# Reshaping a nanobody against a two-component response regulator

The target is a two-component response regulator: MKVKNKILILDDDRYILDVLNEALTYADFEVKTALDIDSFYLELDSNKPDLVLIDFLLKGINGGEICHQLKITDVTDSIPVILMSGYPKVFGSLGTYGCDEFIAKPFDLYTLIDKIQGYMSISAIN

The starting nanobody, numbered sequentially rather than by an antibody scheme: EVQLVESGGGVVQPGGSLRLSCAASGFTHPIYFMYWYRQAAGIERELIASITSSVYKNYVKSVKGRFTISRDNSENTMYLQMNSLRAEDTGLYYCATSSSEDPGQPFEYHWGQGTLVTVSS

The two are predicted to dock like this:
């Protein structure tokens, strides 16, 4: 049996984390959530995820800085990173952060799941 | 005025040790990420170690097990303990931070002037 692909989600909005946790778990992912940067790095150190979702606007830091840090660090630079934001100025900064994908809020859950599955090596035999 | 000042560089024999310090001042907000970079002659600066405010640490393979990064958040000071030094560790060592004053704006790096480490073979 294959081990489920692990998704780590960083967002300071618990409602968003609950919705994403439910939707991605239903889509057969193993989901871990973090409400803040400290808990995000603790979880990252405990188990390397297969993909990371990061909210761009976080208390005390923008999520693009976290994405940048991940991409310049050998042990994490291969992890796909999706940035989520309703903040329109992020478009001017995307190239600076090195993220693999950007999703504007509000977003469609099916579209998000589709994008995540596109980054995973999942054999869908239908 | 934002400043990063490195110290502790010098001349050392192979197998020796040095301890670098980086004092950060003039920041009006917490510094989440601090980095050590090094630059050998004719080569681009390379990241060698990083540390977060929650003391999550990372190292490149060439220094892992020999170098130890640490920080004192109360003094905004970062350290690099360098042990078992080799000739290839010779270079200019830079302290750096990354931050954004406005979350909607690109972050930028702040750099120190560097401190020279020479390992004579």
């Amino acid at each position: 049996m294959k081990v489920k692909n692990k998704i780590l989600i960083l967002d300071d909005d618990r409602y968003i984390l609950d919705v994403l946790n439910e939707a991605l778990t239903y889509a057969d992912f193993e989901v871990k959530t973090a409400l803040d940067i400290d808990s995000f790095y603790l979880e990252l150190d405990s188990n390397k995820p297969d993909l990371v979702l990061i909210d761009f606007l976080l208390k005390g830091i923008n999520g693009g800085e976290i994405c940048h840090q991940l991409k310049i660090t050998d042990v994490t630079d291969s992890i796909p990173v999706i940035l989520m934001s309703g903040y329109p100025k992020v478009f001017g900064s995307l190239g600076t952060y090195g993220c693999d994908e950007f999703i504007a809020k509000p977003f469609d859950l099916y579209t998000l799941i589709d994008k995540i599955q596109g980054y995973m090596s999942i054999s869908a035999i239908n | 005025e934002v400043q990063l000042v490195e110290s502790g560089g010098g001349v050392v024999q192979p197998g020796g040790s040095l301890r670098l310090s980086c004092a950060a001042s003039g920041f009006t907000h917490p510094i989440y990420f601090m980095y050590w970079y090094r630059q050998a002659a004719g080569i681009e600066r390379e990241l060698i170690a990083s540390i977060t405010s929650s003391v999550y640490k990372n190292y490149v393979k060439s220094v892992k097990g020999r170098f130890t990064i640490s920080r004192d958040n109360s003094e905004n000071t970062m350290y690099l303990q360098m042990n078992s030094l080799r000739a290839e560790d010779t270079g200019l060592y830079y302290c750096a931070t990354s931050s954004s004053e406005d979350p909607g704006q690109p972050f930028e790096y702040h750099w120190g002037q560097g401190t020279l480490v020479t390992v004579s073979s």

All structures and binding outcomes described here come from computer prediction, not from measurement.

## CDR3 and its surroundings

Round 1. The binder's Ser54 rests against target Asp38, Gln105 forms a backbone hydrogen bond to target Tyr97, and Phe107 lies against target Glu65, His68 and Tyr97. What do Ser54Arg, Gln105Glu and Phe107Tyr do together?

Prediction: Binding is essentially unchanged in the model, so the starting design stays. Arg54 makes no steady contact, Glu105 keeps the backbone bond, and Tyr107 hydrogen-bonds to target His68 and the Thr96 backbone. Gains and losses may cancel.

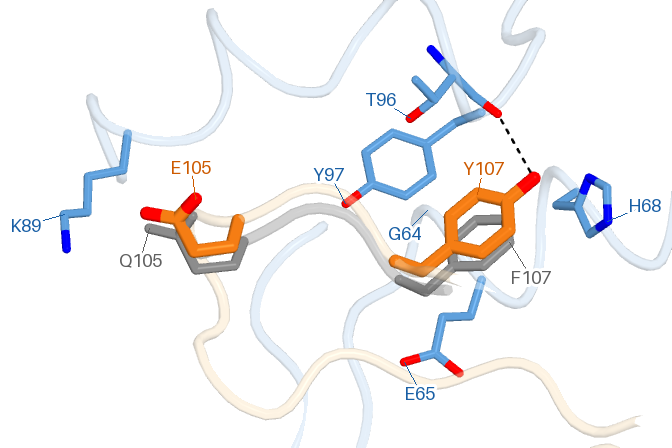
Phe107Tyr and Gln105Glu near target Glu65, His68 and Tyr97, with old side chains gray, new ones orange and target residues blue. Only one of the repeated predictions is pictured each time, with dashes for its possible hydrogen bonds; some don't hold up in repeat predictions, and the text doesn't count them.

Round 2. What about Phe107Tyr alone, adding a hydroxyl to the ring beside target His68 and Tyr97?

Prediction: The design is less likely to bind, by the model, and is dropped. It cannot be placed reliably on the target, so contacts offer no explanation.

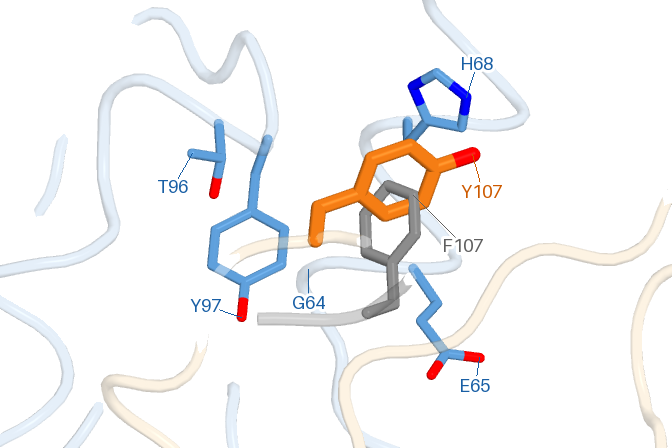
Phe107Tyr with target Glu65, His68 and Tyr97.

Round 3. The binder's Ser98 only grazes target Glu65, as Gly104 does target Phe56, Tyr87 and Lys89. What if Ser98Arg and Gly104Leu accompany Phe107Tyr?

Prediction: Predicted binding is improved, and all three replacements carry forward. Arg98 forms a salt bridge with target Glu65, Leu104 nestles against target Phe56, Leu57 and Tyr87, and Tyr107 hydrogen-bonds to the backbone of target Asn62. Charge pairing and hydrophobic burial plausibly both help, though their shares are unknown.

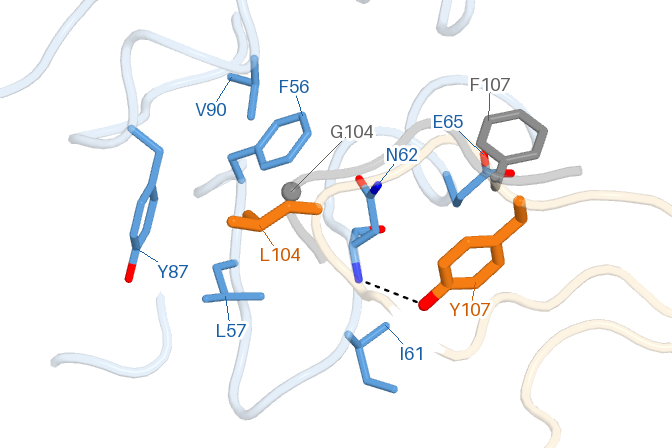
Phe107Tyr and Gly104Leu with target Phe56, Leu57, Asn62 and Tyr87.

Round 4. With those contacts in place, how does the best design so far respond to Arg98Gln, Leu104Val and Tyr107Asn?

Prediction: A large predicted loss follows, with no trustworthy arrangement of the complex. Shortening three side chains and removing a charge may take away too much at once.

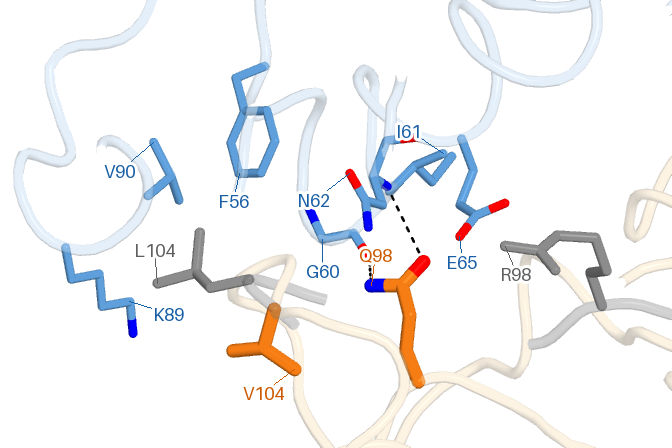
Leu104Val and Arg98Gln with target Phe56, Asn62 and Glu65.

Round 5. The binder's Leu104 touches target Phe56, Leu57 and Tyr87. What does Leu104Pro do?

Prediction: Predicted binding is sharply reduced. Pro104 misses target Phe56, and neighboring Pro103 loses target Leu57. Proline probably reaches less far and constrains the loop.

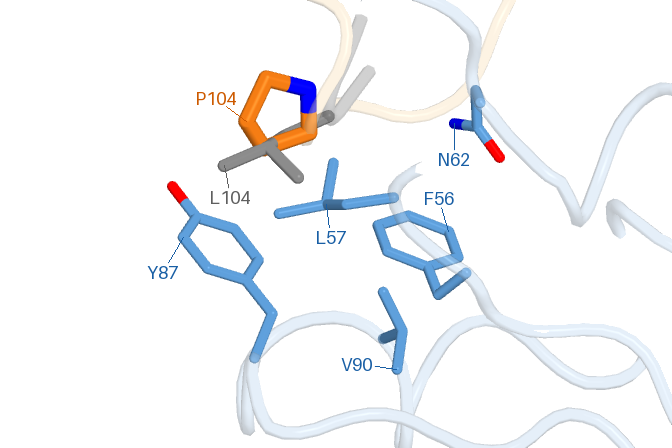
Leu104Pro with target Phe56, Leu57 and Tyr87.

## CDR1 and the target helix around Glu65

Round 6. The binder's Tyr35 leans on target Ile72. What follows from Tyr35Val?

Prediction: Binding becomes less likely, by the model. Val35 has no lasting contact, and binder Pro106 loses its hold on target Tyr97. Valine is hydrophobic but apparently too short.

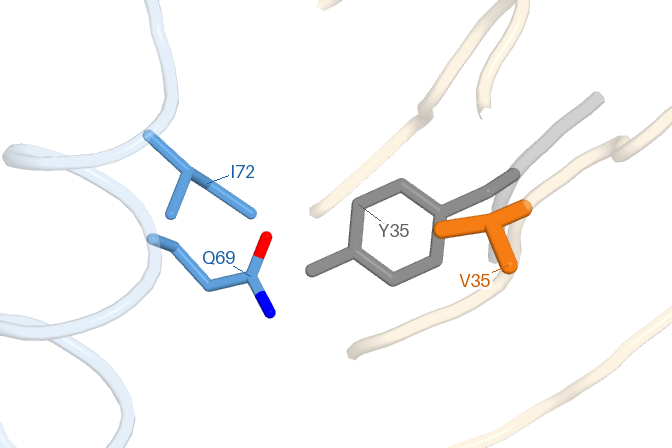
Tyr35Val with target Gln69 and Ile72.

Round 7. The binder's Tyr32 touches target Ile37 and Ile61, Phe33 covers target Glu65, Ile66 and Gln69, and Tyr109 skims target His68 and Ile72. How do Tyr32Arg, Phe33Trp and Tyr109Pro fare?

Prediction: Predicted binding is about the same, and none is kept. Arg32 forms a salt bridge with target Asp38, Trp33 retains the ring's contacts and hydrogen-bonds to target Tyr41, and Pro109 has no steady partner. New polar contacts need not bring a net benefit.

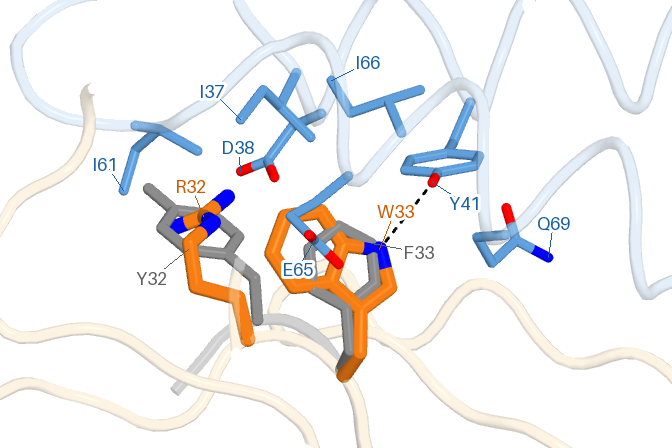
Phe33Trp and Tyr32Arg with target Asp38, Tyr41 and Ile66.

Round 8. What happens when Tyr35His offers target Ile72 a different ring?

Prediction: This is a predicted loss. His35 merely brushes target Gln69, and binder Pro106 again loses target Tyr97. Together with valine, this suggests that tyrosine's reach matters.

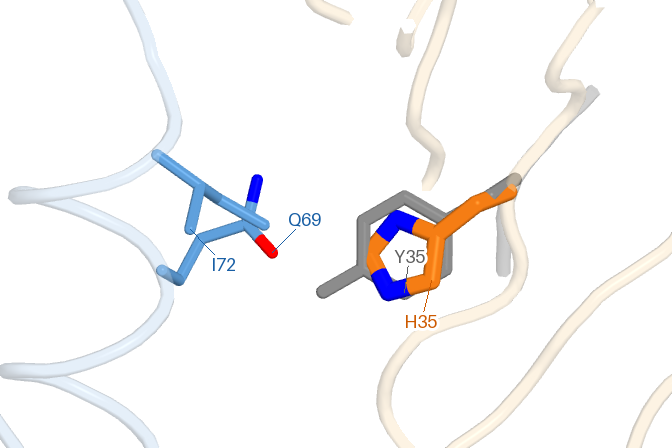
Tyr35His with target Gln69 and Ile72.

Round 9. The binder's Arg98 pairs with target Glu65 and lies against His68. What is the effect of Arg98Glu?

Prediction: The design is far less likely to bind, by the model. Glu98 hydrogen-bonds to target His68, but the salt bridge disappears and other CDR3 contacts loosen. Repulsion from target Glu65 is a likely cause.

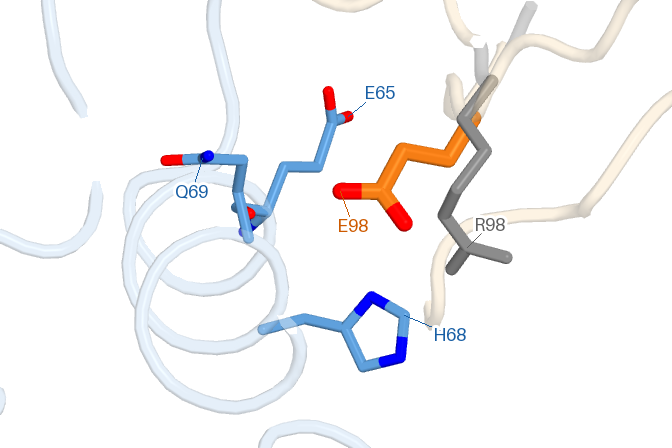
Arg98Glu with target Glu65, His68 and Gln69.

## CDR2 and the neighboring loops

Round 10. The binder's Thr52 sits against target Tyr41. What comes of Thr52Val, which exchanges a hydroxyl for a methyl?

Prediction: A large predicted gain makes this the best design so far. Val52 touches target Ile37, Tyr41 and Gln69. Binder Ser54 leaves target Asp38, but Ser53 now hydrogen-bonds to it, and binder Val55 meets target Asp38 and Leu42. A nonpolar side chain probably suits this largely hydrophobic spot and lets the loop settle.

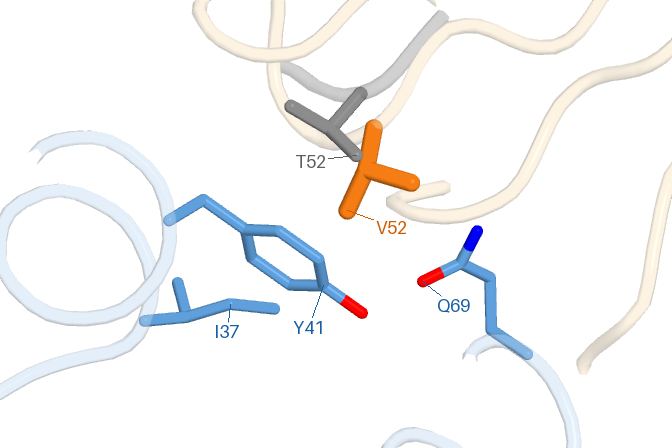
Thr52Val with target Ile37, Tyr41 and Gln69.

Round 11. The binder's Ser53 bonds to target Asp38, Arg98 pairs with target Glu65, and Pro103 contacts target Leu57, Gly60 and Asn62. What do Ser53Tyr, Arg98Thr and Pro103Leu bring?

Prediction: Predicted binding is reduced. Tyr53 hardly reaches target Asp38, Thr98 offers target Glu65 a hydrogen bond instead of a salt bridge, and Leu103 touches target Leu57, Gly60 and Ile61. Weaker polar pairing may be responsible, but no replacement is isolated.

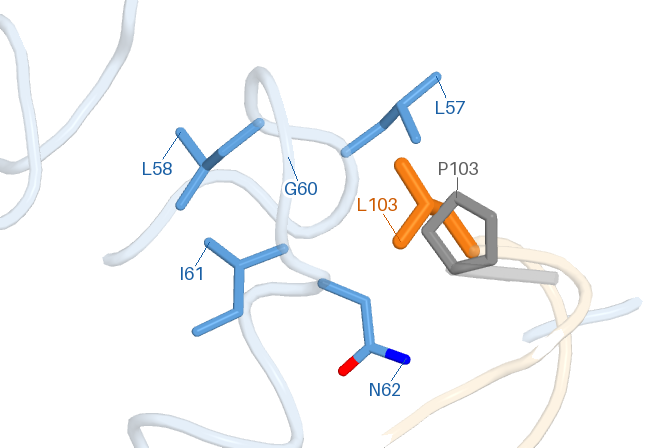
Pro103Leu with target Leu57, Gly60 and Ile61.

Round 12. The binder's Pro106 fits against target Ser93, Thr96 and Tyr97. How does Pro106Trp compare?

Prediction: The model finds binding less likely. Of those partners, Trp106 keeps only Tyr97, and binder Leu104 loses a contact with target Lys89. Compact proline may match this surface better.

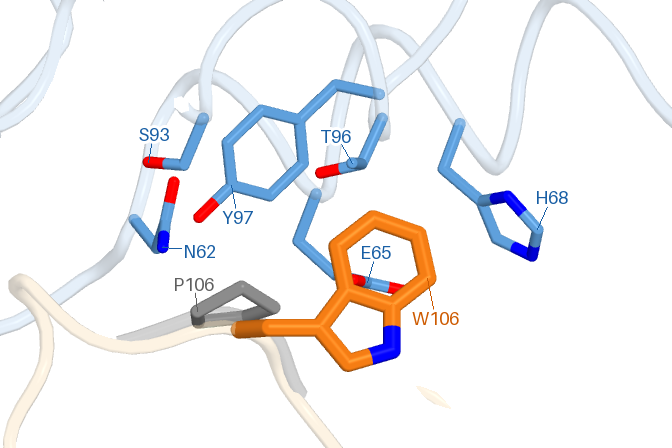
Pro106Trp with target Ser93, Thr96 and Tyr97.

Round 13. What does Phe33Leu do where the binder's ring covers target Glu65, Ile66 and Gln69?

Prediction: The predicted loss is large. Leu33 misses target Ile66, and binder Val52 loses target Ile37. Since tryptophan was tolerated alongside other replacements, a broad aromatic face seems important here.

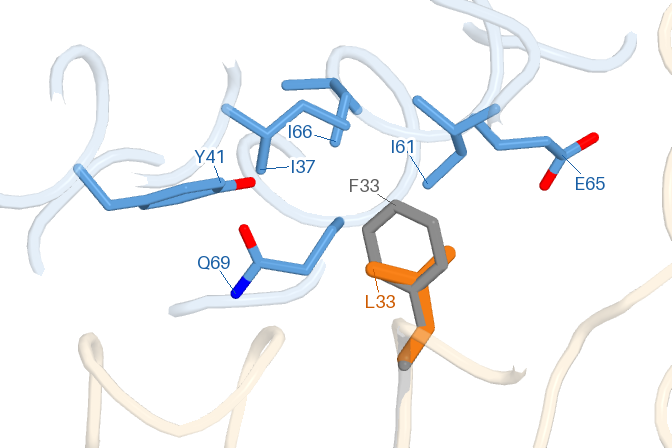
Phe33Leu with target Glu65, Ile66 and Gln69.

## The loops around target Asn62 and Glu65

Round 14. The binder's Pro103 touches target Leu57 and Gly60, with a backbone hydrogen bond to Asn62. What does Pro103Leu do alone?

Prediction: Predicted binding holds roughly level, and proline stays. Leu103 loses target Leu57 but keeps Gly60 and the backbone bond, which needs no particular side chain. This points to positions 53 or 98 for the loss in round 11.

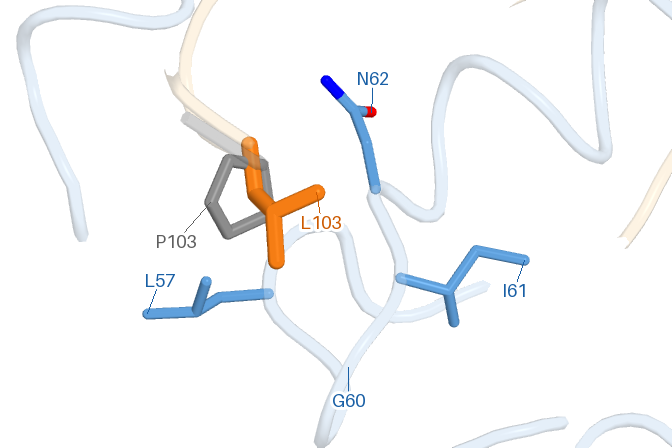
Pro103Leu with target Leu57, Gly60 and Asn62.

Round 15. The binder's Arg98 pairs with target Glu65, Leu104 covers the patch around target Phe56, and Tyr107 bonds to target Asn62 and Glu65. What results from Arg98Ser, Leu104Gly and Tyr107Pro?

Prediction: Modelled binding declines. Ser98 and Gly104 make only glancing contact, while Pro107 lies against target His68 and Tyr97. The lost salt bridge, packing and hydrogen bonds could all contribute.

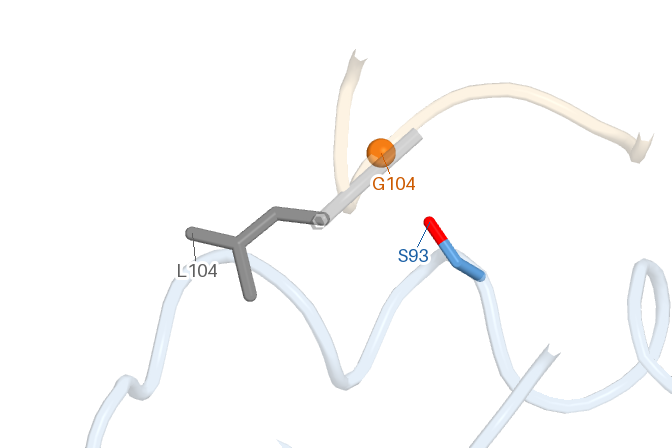
Leu104Gly near target Ser93, with the old binder laid onto the new pose.

Round 16. The binder's Gln105 now makes its backbone hydrogen bond to target Asn62. What changes with Gln105Glu?

Prediction: Predicted binding is effectively unchanged, so glutamine remains. Glu105 keeps that bond and adds a salt bridge to target Lys89. The cost of stripping water from the charges may offset their attraction.

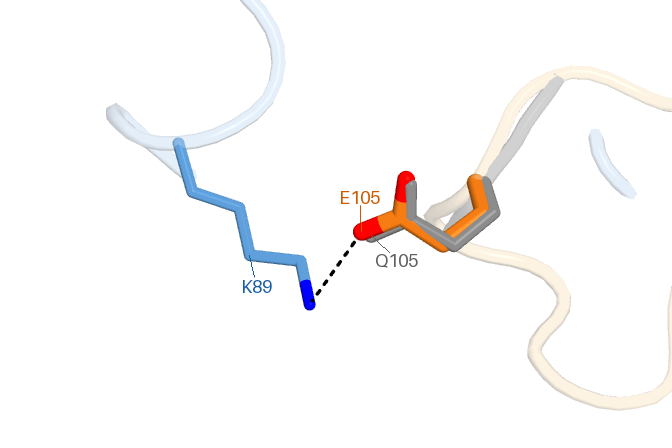
Gln105Glu with target Lys89.

Round 17. The binder's Val52 touches target Ile37, Tyr41 and Gln69, Ser53 bonds to target Asp38, and Arg98 pairs with target Glu65. Where do Val52Ile, Ser53Gly and Arg98Pro lead?

Prediction: Binding is much less likely, by the model. Ile52 keeps valine's partners, but Gly53 loses the hydrogen bond and Pro98 the salt bridge. Binder Tyr35 and Leu47 also leave target Ile72, suggesting a wider shift.

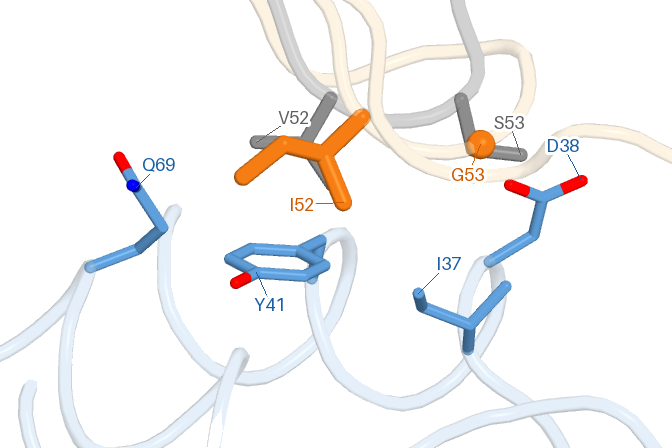
Val52Ile and Ser53Gly with target Ile37, Asp38 and Tyr41.

Round 18. The binder's Tyr107 lies against target Asn62 and Glu65, hydrogen-bonding to both. What does Tyr107Asn do alone?

Prediction: The outcome is a predicted loss. Asn107 hydrogen-bonds to target Glu65 but misses Asn62, and binder Pro106 leaves target Thr96 and Tyr97. The ring may help brace the loop.

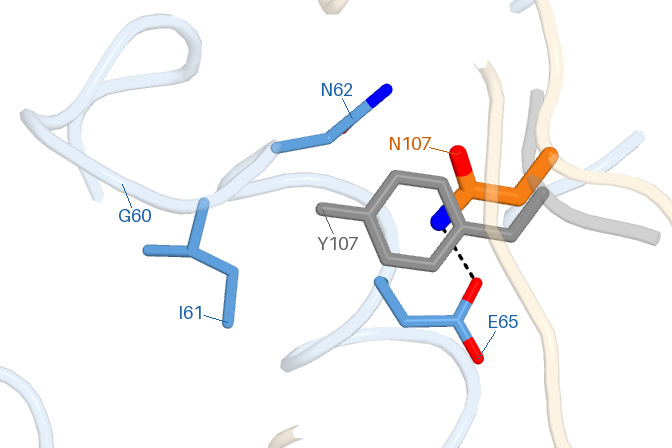
Tyr107Asn with target Asn62 and Glu65.

## The whole interface

The best design overall carries Thr52Val, Ser98Arg, Gly104Leu and Phe107Tyr. Its interface is confidently modelled, and it is predicted to be far more likely to bind than the starting nanobody.

Its sequence is: EVQLVESGGGVVQPGGSLRLSCAASGFTHPIYFMYWYRQAAGIERELIASIVSSVYKNYVKSVKGRFTISRDNSENTMYLQMNSLRAEDTGLYYCATRSSEDPLQPYEYHWGQGTLVTVSS

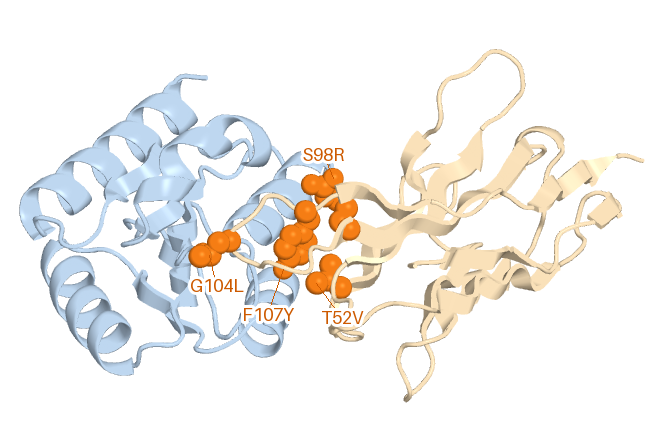
The final complex, with the target pale blue, the binder pale orange and side chains that differ from the start as orange spheres.

In CDR3, the predictions favor a long, positive Arg98 opposite target Glu65, a hydrophobic Leu104 against target Phe56, Leu57 and Tyr87, and a compact Pro106 beside target Tyr97. Tyr107 suits target Asn62 and Glu65 in this setting, although introducing it alone lowers predicted binding.

In CDR2, they favor a nonpolar Val52 against target Ile37 and Tyr41, probably supported by the hydrogen bond from Ser53 to target Asp38. In CDR1, they favor an aromatic residue at 33 over target Ile66, and Tyr35 reaching target Ile72.

The predictions argue against a negative charge at binder position 98, proline at 104, bulky tryptophan at 106, and smaller side chains at 33, 35 or 107. Positions 103 and 105 tolerate the replacements tried, but an extra salt bridge does not by itself ensure a predicted gain.